Edits to an antibody Fv against a putative addiction module antidote protein

The target is a putative addiction module antidote protein from Pseudomonadota.

Target sequence: MKKEKFSRLDPAEFLETEEEMRLYLQITLEENGIKSFQRALGTVARARGMNELAEKTGLGRQNLYKALTEEANPKIETISKVVEALGMKLTVSA

Starting Fv, with heavy (HC) and light (LC) chains each numbered sequentially: VH: QVQLVESGGGLVKPGGSLRLSCVSSGFDFFYNNMSWVRQAPGGGLEWVANIYPEEGDIYYVDSVKGRFTSSRDNTKNSLFLQLNSLRAEDTGIYYCTRKTPLRFNWGQGTLVTVSS VL: DVVLTQSPLSLPVILGQPASISCRSSQSLVNQIGITALNWFQQRPGQSPRRLIYKASKRDSGVPERFSGSGSGTDFTLEISRVEAEDVGIYYCMQNLYQPYTFGQGTKVEIK

Predicted structure:
Amino acid sequence: MKKEKFSRLDPAEFLETEEEMRLYLQITLEENGIKSFQRALGTVARARGMNELAEKTGLGRQNLYKALTEEANPKIETISKVVEALGMKLTVSA
Amino acid sequence: QVQLVESGGGLVKPGGSLRLSCVSSGFDFFYNNMSWVRQAPGGGLEWVANIYPEEGDIYYVDSVKGRFTSSRDNTKNSLFLQLNSLRAEDTGIYYCTRKTPLRFNWGQGTLVTVSS
Amino acid sequence: DVVLTQSPLSLPVILGQPASISCRSSQSLVNQIGITALNWFQQRPGQSPRRLIYKASKRDSGVPERFSGSGSGTDFTLEISRVEAEDVGIYYCMQNLYQPYTFGQGTKVEIK
């Protein structure tokens, strides 16, 4: 078994289309859980533009940035606003 | 228009120090991934540091760890690189870069020469 | 570190003729969502580098259609369909999947 030798992947430098952003968010949530998804929302927000997202959500840029880290505990309402501002919806499936 | 302007390069003896600056405009500096890249006299390019928006989130290439320190001042849209314990192999042009999926911007570079 | 090996390192070209540069990676450059993190840069004499190609095959803004990139996984090619005088310079491949990001050695393109 080879040990992982490479450092950080930063998908923010690759995400240009809505489909790429949605796929990144979906895979992250499915494979790495809610805290990773929370961080991934921050990554997507930076790729789209923090000013635009702050305006759509009604949150200050600094508050939005801080809320979307792995260490933060944002309300589900905040997460929902960010997802909707990105043009997506949270759903539940069986 | 995006601009990145480096300064602070110069001639310094081995073991010396320099502080490089990069002043930027035309984009939302606070949320952008920034980097330092250097080019040796023979043309070879090397990433030196990646500086992410999260506080303290900086990657340094192994050859400069412990000697170089980068920082950002979001109120001045400025990126800094403190070069300590300089060696001859650190000689080169140091570029500030800004990277997004759609954009890859380079400054004009600032020359650092480490010579006896 | 990921090693990128360019070939040739020196490429004399004839105006109006095609030119081709290869870049081989020591490992796959496909990221977790299927994107290939291989870029091509051009550095004209006395200038800063400029990105030509990203994601292996996408032209950056303002890049002429005569430049194209191809390849997957570990083997990549930059093609210039009809070389022009302004194409003189050094061309680098660069990967931004694994840190440290790395460049190929460069290919110097000169008019014969």
């Amino acid at each position: 078994m080879k040990k992982e030798k490479f450092s950080r992947l930063d998908p923010a430098e690759f995400l240009e289309t809505e489909e790429e952003m949605r796929l990144y968010l979906q895979i992250t949530l499915e494979e790495n859980g809610i805290k990773s998804f929370q961080r991934a929302l921050g990554t997507v927000a930076r790729a789209r533009g923090m000013n635009e997202l702050a305006e759509k959500t009604g949150l200050g840029r600094q508050n939005l940035y801080k809320a979307l880290t792995e260490e933060a505990n944002p309300k589900i309402e905040t997460i929902s606003k960010v997802v909707e501002a990105l043009g997506m919806k949270l759903t539940v499936s069986a | 228009q995006v601009q990145l302007v480096e300064s602070g390069g110069g001639l310094v003896k081995p073991g010396g120090s320099l502080r490089l600056s990069c002043v930027s405009s035309g984009f939302d500096f606070f949320y952008n991934n920034m980097s330092w890249v250097r080019q040796a006299p023979g043309g070879g390019l090397e990433w030196v540091a990646n500086i992410y928006p999260e506080e303290g989130d900086i990657y340094y290439v192994d050859s400069v760890k412990g000697r170089f320190t980068s920082s950002r001042d979001n109120t001045k849209n400025s990126l800094f690189l403190q070069l300590n314990s300089l060696r001859a192999e650190d000689t080169g042009i140091y570029y500030c870069t800004r990277k997004t999926p759609l954009r890859f911007n380079w400054g004009q570079g600032t020359l650092v020469t480490v010579s006896s | 570190d990921v090693v990128l090996t360019q070939s040739p390192l020196s490429l004399p070209v004839i105006l109006g003729q095609p030119a081709s540069i290869s870049c081989r990676s020591s490992q796959s450059l496909v990221n977790q969502i299927g994107i290939t993190a291989l870029n091509w840069f051009q550095q004209r004499p006395g200038q800063s580098p400029r990105r030509l190609i990203y994601k292996a095959s996408k032209r950056d803004s303002g890049v002429p259609e005569r430049f194209s990139g191809s390849g997957s996984g570990t083997d990549f090619t930059l093609e210039i369909s009809r070389v022009e005088a302004e194409d003189v310079g050094i061309y680098y491949c660069m990967q931004n999947l694994y840190q440290p990001y790395t460049f190929g050695q460069g290919t110097k393109v000169e008019i014969k």

All structures and effects on binding described here are computed predictions, not laboratory measurements.

1. The first round combines HC F30I with LC K55T+Y98N. In the starting parent, HC Phe30 contacts target Gln62 and Tyr65, LC Tyr98 contacts target Phe6, and LC Lys55 engages target Phe14 while forming salt bridges with Glu16 and Glu20. The predicted complex is far looser, and the parent stays. No reliable pose emerges; losing the salt bridges is a plausible but untested cause.

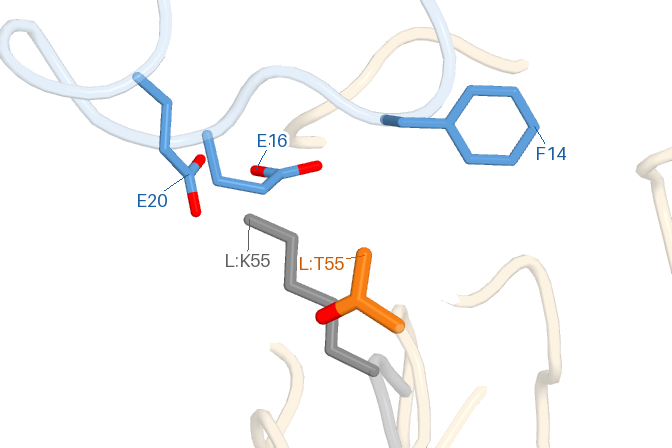
LC K55T, with the old side chain in gray, the new in orange, and target Phe14, Glu16 and Glu20 in blue. In every panel, a dashed line is a polar contact in that particular model; only those that persist from model to model count as bonds in the text.

2. HC Y31T+P53V+P101A replaces Tyr31, which contacts target Arg46, Met50, Arg61 and Tyr65; Pro53, against target Arg46 and Tyr65; and Pro101, along target Ala12 through Glu16. The combination counts as neutral for predicted binding and is dropped. Each new residue keeps only some of these contacts, suggesting that the others are dispensable here.

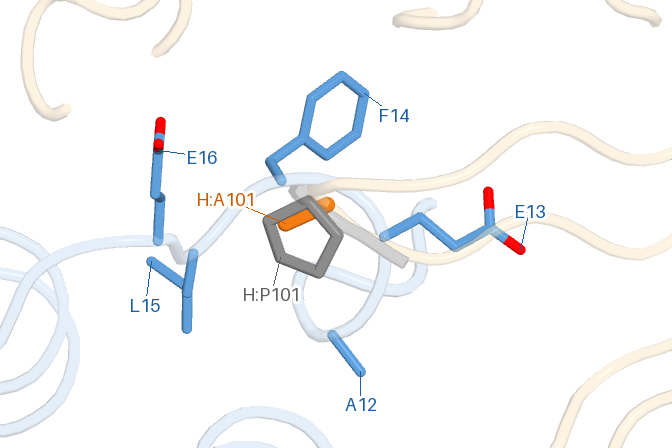
HC P101A beside target Ala12 through Glu16.

3. LC A37L enlarges a CDR-L1 residue resting on target Phe14. The substitution enhances predicted affinity and is carried forward. Leu37 still meets that ring, LC Asn96 leaves it, and HC Asn33 gains packing against target Glu13. The larger hydrophobic side chain probably covers the phenylalanine better.

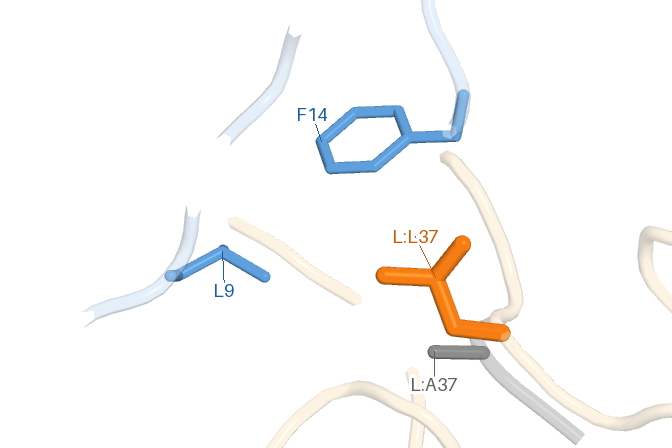
LC A37L with target Leu9 and Phe14.

4. HC F30L+K99R+L102S alters Phe30, now without a stable contact; Lys99, paired with target Glu13; and Leu102, against target Glu16. The model leaves interface strength about the same, and the parent stays. Arg99 keeps the salt bridge, probably standing in for lysine, while Ser102 only grazes target Glu16.

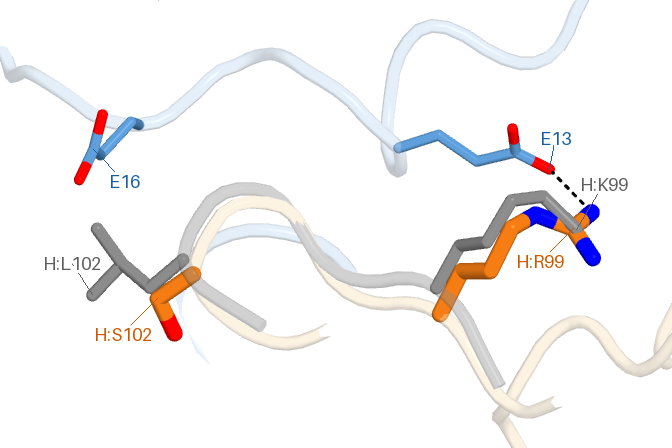
HC K99R+L102S with target Glu13 and Glu16.

5. HC Y31D replaces the CDR-H1 ring lying against target Arg46, Met50, Arg61 and Tyr65. The modelled grip neither tightens nor loosens, and the edit is dropped. Asp31 forms a salt bridge with target Arg61 and a hydrogen bond with Tyr65, which may offset the lost packing.

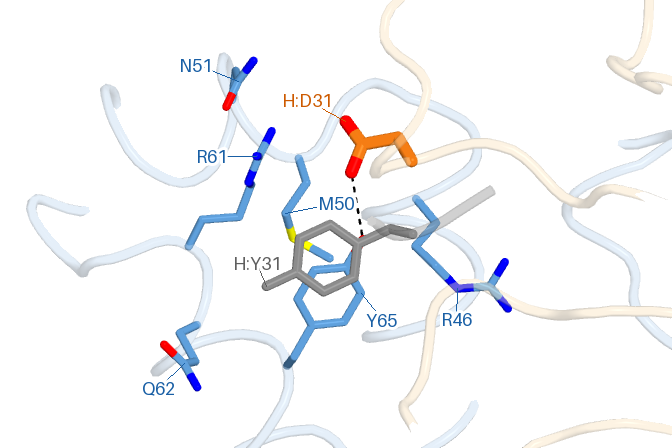
HC Y31D with target Arg46, Met50, Arg61 and Tyr65.

6. HC E54Y changes a CDR-H2 glutamate that only brushes target Arg8 and Tyr65. The predicted effect on binding is an improvement, and the variant becomes the parent. Tyr54 lies against target Arg46 and Tyr65 and hydrogen-bonds to the arginine. Aromatic packing seems to outweigh the loss of the salt bridge between HC Asp57 and target Arg8.

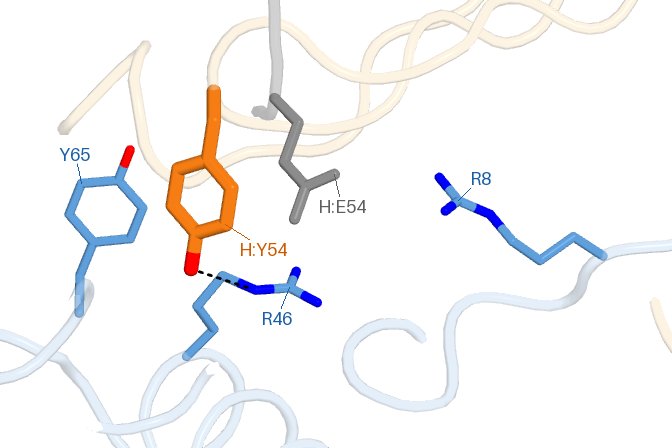
HC E54Y with target Arg8, Arg46 and Tyr65.

7. HC Y31D+P53A+K99R replaces Tyr31, with the same partners as before; Pro53, on target Arg46; and Lys99, on target Glu13. The complex is predicted to be about as tight as with the parent, which stays. Ala53 makes no lasting contact, but salt bridges from Asp31 to target Arg61 and from Arg99 to target Glu13 may compensate.

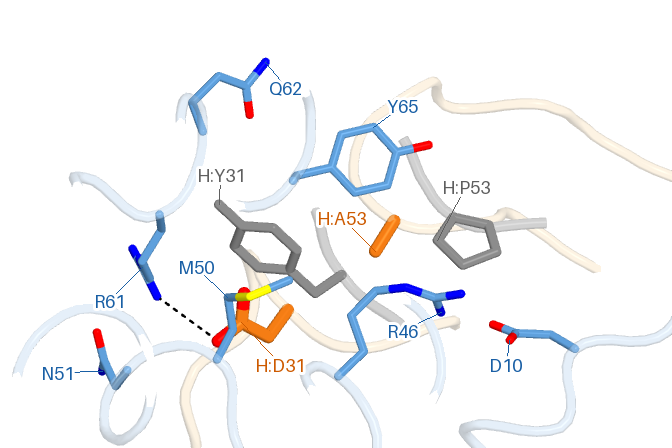
HC Y31D+P53A with target Arg46, Met50, Arg61 and Tyr65.

8. HC Y31D is tried alone in the Tyr54 parent, where Tyr31 still meets target Arg46, Met50, Arg61 and Tyr65. The edit is a loss for predicted binding and is dropped. Asp31 pairs with target Arg61, while target Arg46 loses its packing with HC Pro53 and its hydrogen bond with HC Tyr54. The cost seems to depend on neighbouring residues, but round 7 tolerates similar losses, so contacts do not fully explain it.

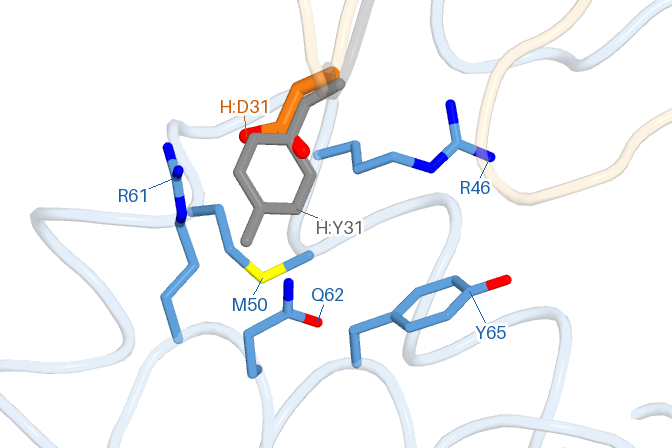
HC Y31D with target Arg46, Met50, Arg61, Gln62 and Tyr65.

9. HC T100L+P101A+L102S changes CDR-H3, where Thr100 grazes target Ala12 and Glu13, Pro101 lies along target Ala12 through Glu16, and Leu102 contacts target Glu16. The substitutions enhance predicted affinity and are carried forward. Leu100 reaches target Ala12, Arg46 and Ala47. Ala101 makes backbone-to-backbone hydrogen bonds with target Ala12 and Glu13, and Ser102 hydrogen-bonds to target Glu16 and the backbone of Glu13 and Phe14. Removing proline frees an amide for such pairing, but P101A and L102S each appear earlier in neutral combinations, so Leu100 or cooperation among the edits may be needed.

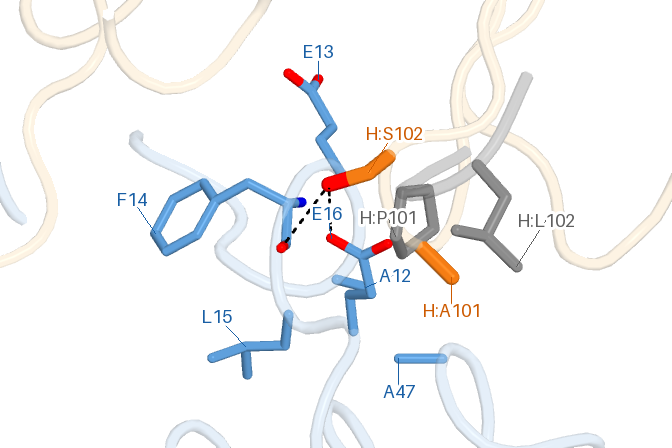
HC P101A+L102S with target Ala12 through Glu16 and Ala47.

10. HC D28E+N33K+K99I alters Asp28, paired with target Arg61; Asn33, hydrogen-bonded to target Asp10, Glu13 and Arg46; and Lys99, against target Glu13. The model finds the interface about equally strong, and the parent stays. Glu28 keeps its salt bridge and Ile99 its packing, while Lys33 pairs with target Glu13, perhaps balancing the lost hydrogen bonds.

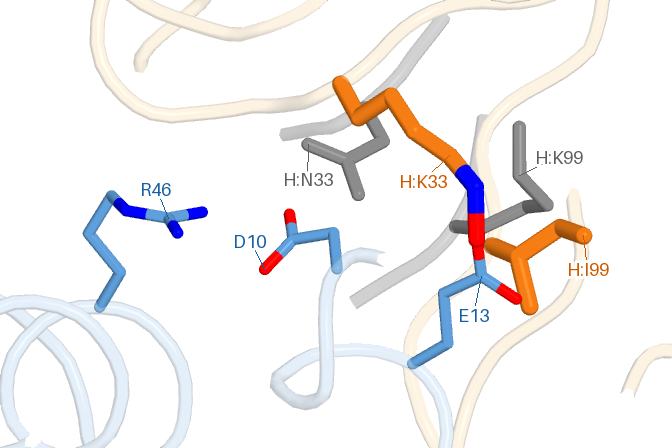
HC N33K+K99I with target Asp10, Glu13 and Arg46.

11. HC D28E+K99R+A101P replaces Asp28, paired with target Arg61; Lys99, on target Glu13; and Ala101, bonded to the target backbone at Ala12 and Glu13. The predicted grip loosens, and the parent stays. Glu28 and Arg99 form salt bridges, but Pro101 packs without the backbone bonds. Proline, lacking an amide hydrogen, is the likeliest cause in this remodelled loop, although it is not tested alone.

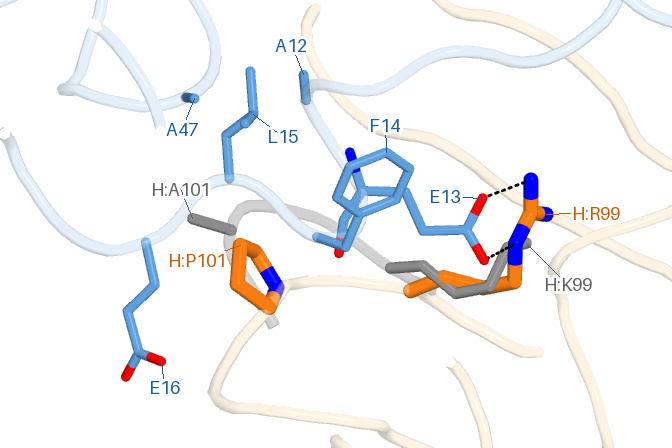
HC K99R+A101P with target Ala12 through Glu16 and Ala47.

12. HC R103K changes a CDR-H3 residue in marginal contact with target Ala47. The computed effect on binding is neutral, and the edit is dropped. Lys103 finds no consistent partner, suggesting a peripheral position.

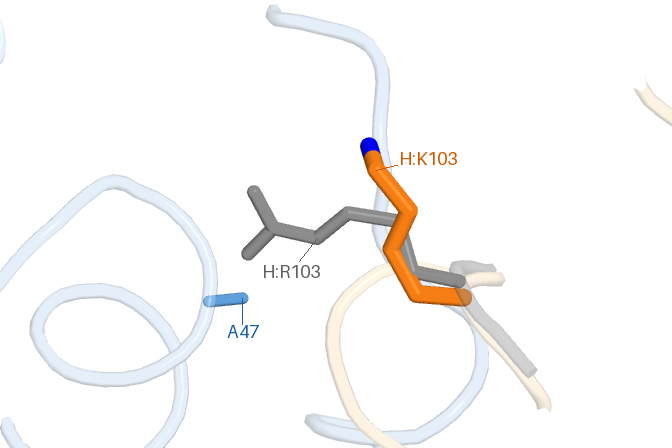
HC R103K with target Ala47.

13. HC Y54W enlarges the ring resting on target Tyr65. The complex is expected to be no tighter or looser than with the parent, which stays. Trp54 only skims target Arg46 and Tyr65, so its extra surface apparently goes unused.

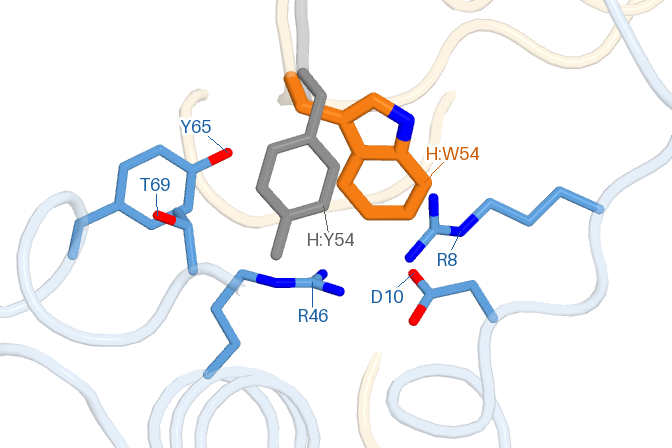
HC Y54W with target Arg8, Asp10, Arg46, Tyr65 and Thr69.

14. LC L37M replaces the leucine against target Phe14. The edit rates as neutral for predicted binding and is dropped. Met37 keeps the contact, consistent with either sizeable hydrophobic side chain suiting the ring.

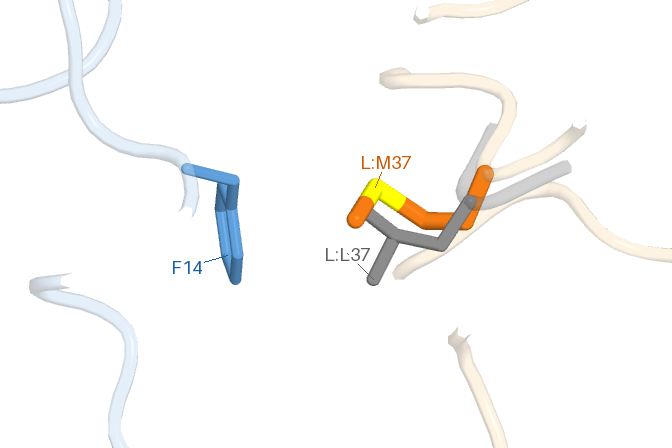
LC L37M with target Phe14.

15. HC A101L enlarges the alanine that touches target Ala47 and bonds to the target backbone at Ala12 and Glu13. The model predicts a much weaker interface, and the parent stays. Leu101 keeps the other contacts but loses the bond to target Glu13. Its bulk probably hinders close approach of the two backbones.

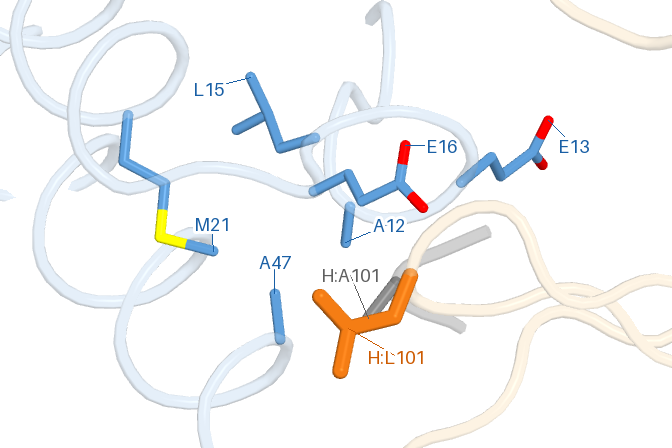
HC A101L with target Ala12, Glu13, Leu15, Glu16, Met21 and Ala47.

The best design carries LC A37L and HC E54Y+T100L+P101A+L102S. It is predicted to bind far better than the starting Fv, with moderate confidence in the modelled interface.

Final sequence: VH: QVQLVESGGGLVKPGGSLRLSCVSSGFDFFYNNMSWVRQAPGGGLEWVANIYPYEGDIYYVDSVKGRFTSSRDNTKNSLFLQLNSLRAEDTGIYYCTRKLASRFNWGQGTLVTVSS VL: DVVLTQSPLSLPVILGQPASISCRSSQSLVNQIGITLLNWFQQRPGQSPRRLIYKASKRDSGVPERFSGSGSGTDFTLEISRVEAEDVGIYYCMQNLYQPYTFGQGTKVEIK

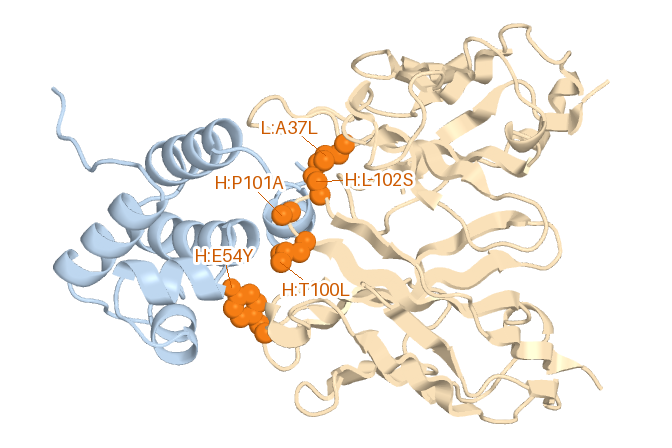
The final complex, with the target in pale blue, the binder in pale orange and the changed side chains as orange spheres.

The predictions favor a CDR-H3 that pairs with the target backbone from Ala12 to Phe14, combining hydrophobic HC Leu100, small HC Ala101 and polar HC Ser102. They also favor leucine or methionine at LC 37 against target Phe14, an aromatic residue at HC 54 near target Tyr65, and HC Tyr31 across target Arg46, Met50 and Tyr65. Positively charged LC Lys55 appears worth keeping opposite target Glu16 and Glu20, although it is only changed alongside other residues. HC 99 and 103 seem more tolerant. With these features in place, the changes to avoid are aspartate at HC 31 and leucine, or probably proline, at HC 101.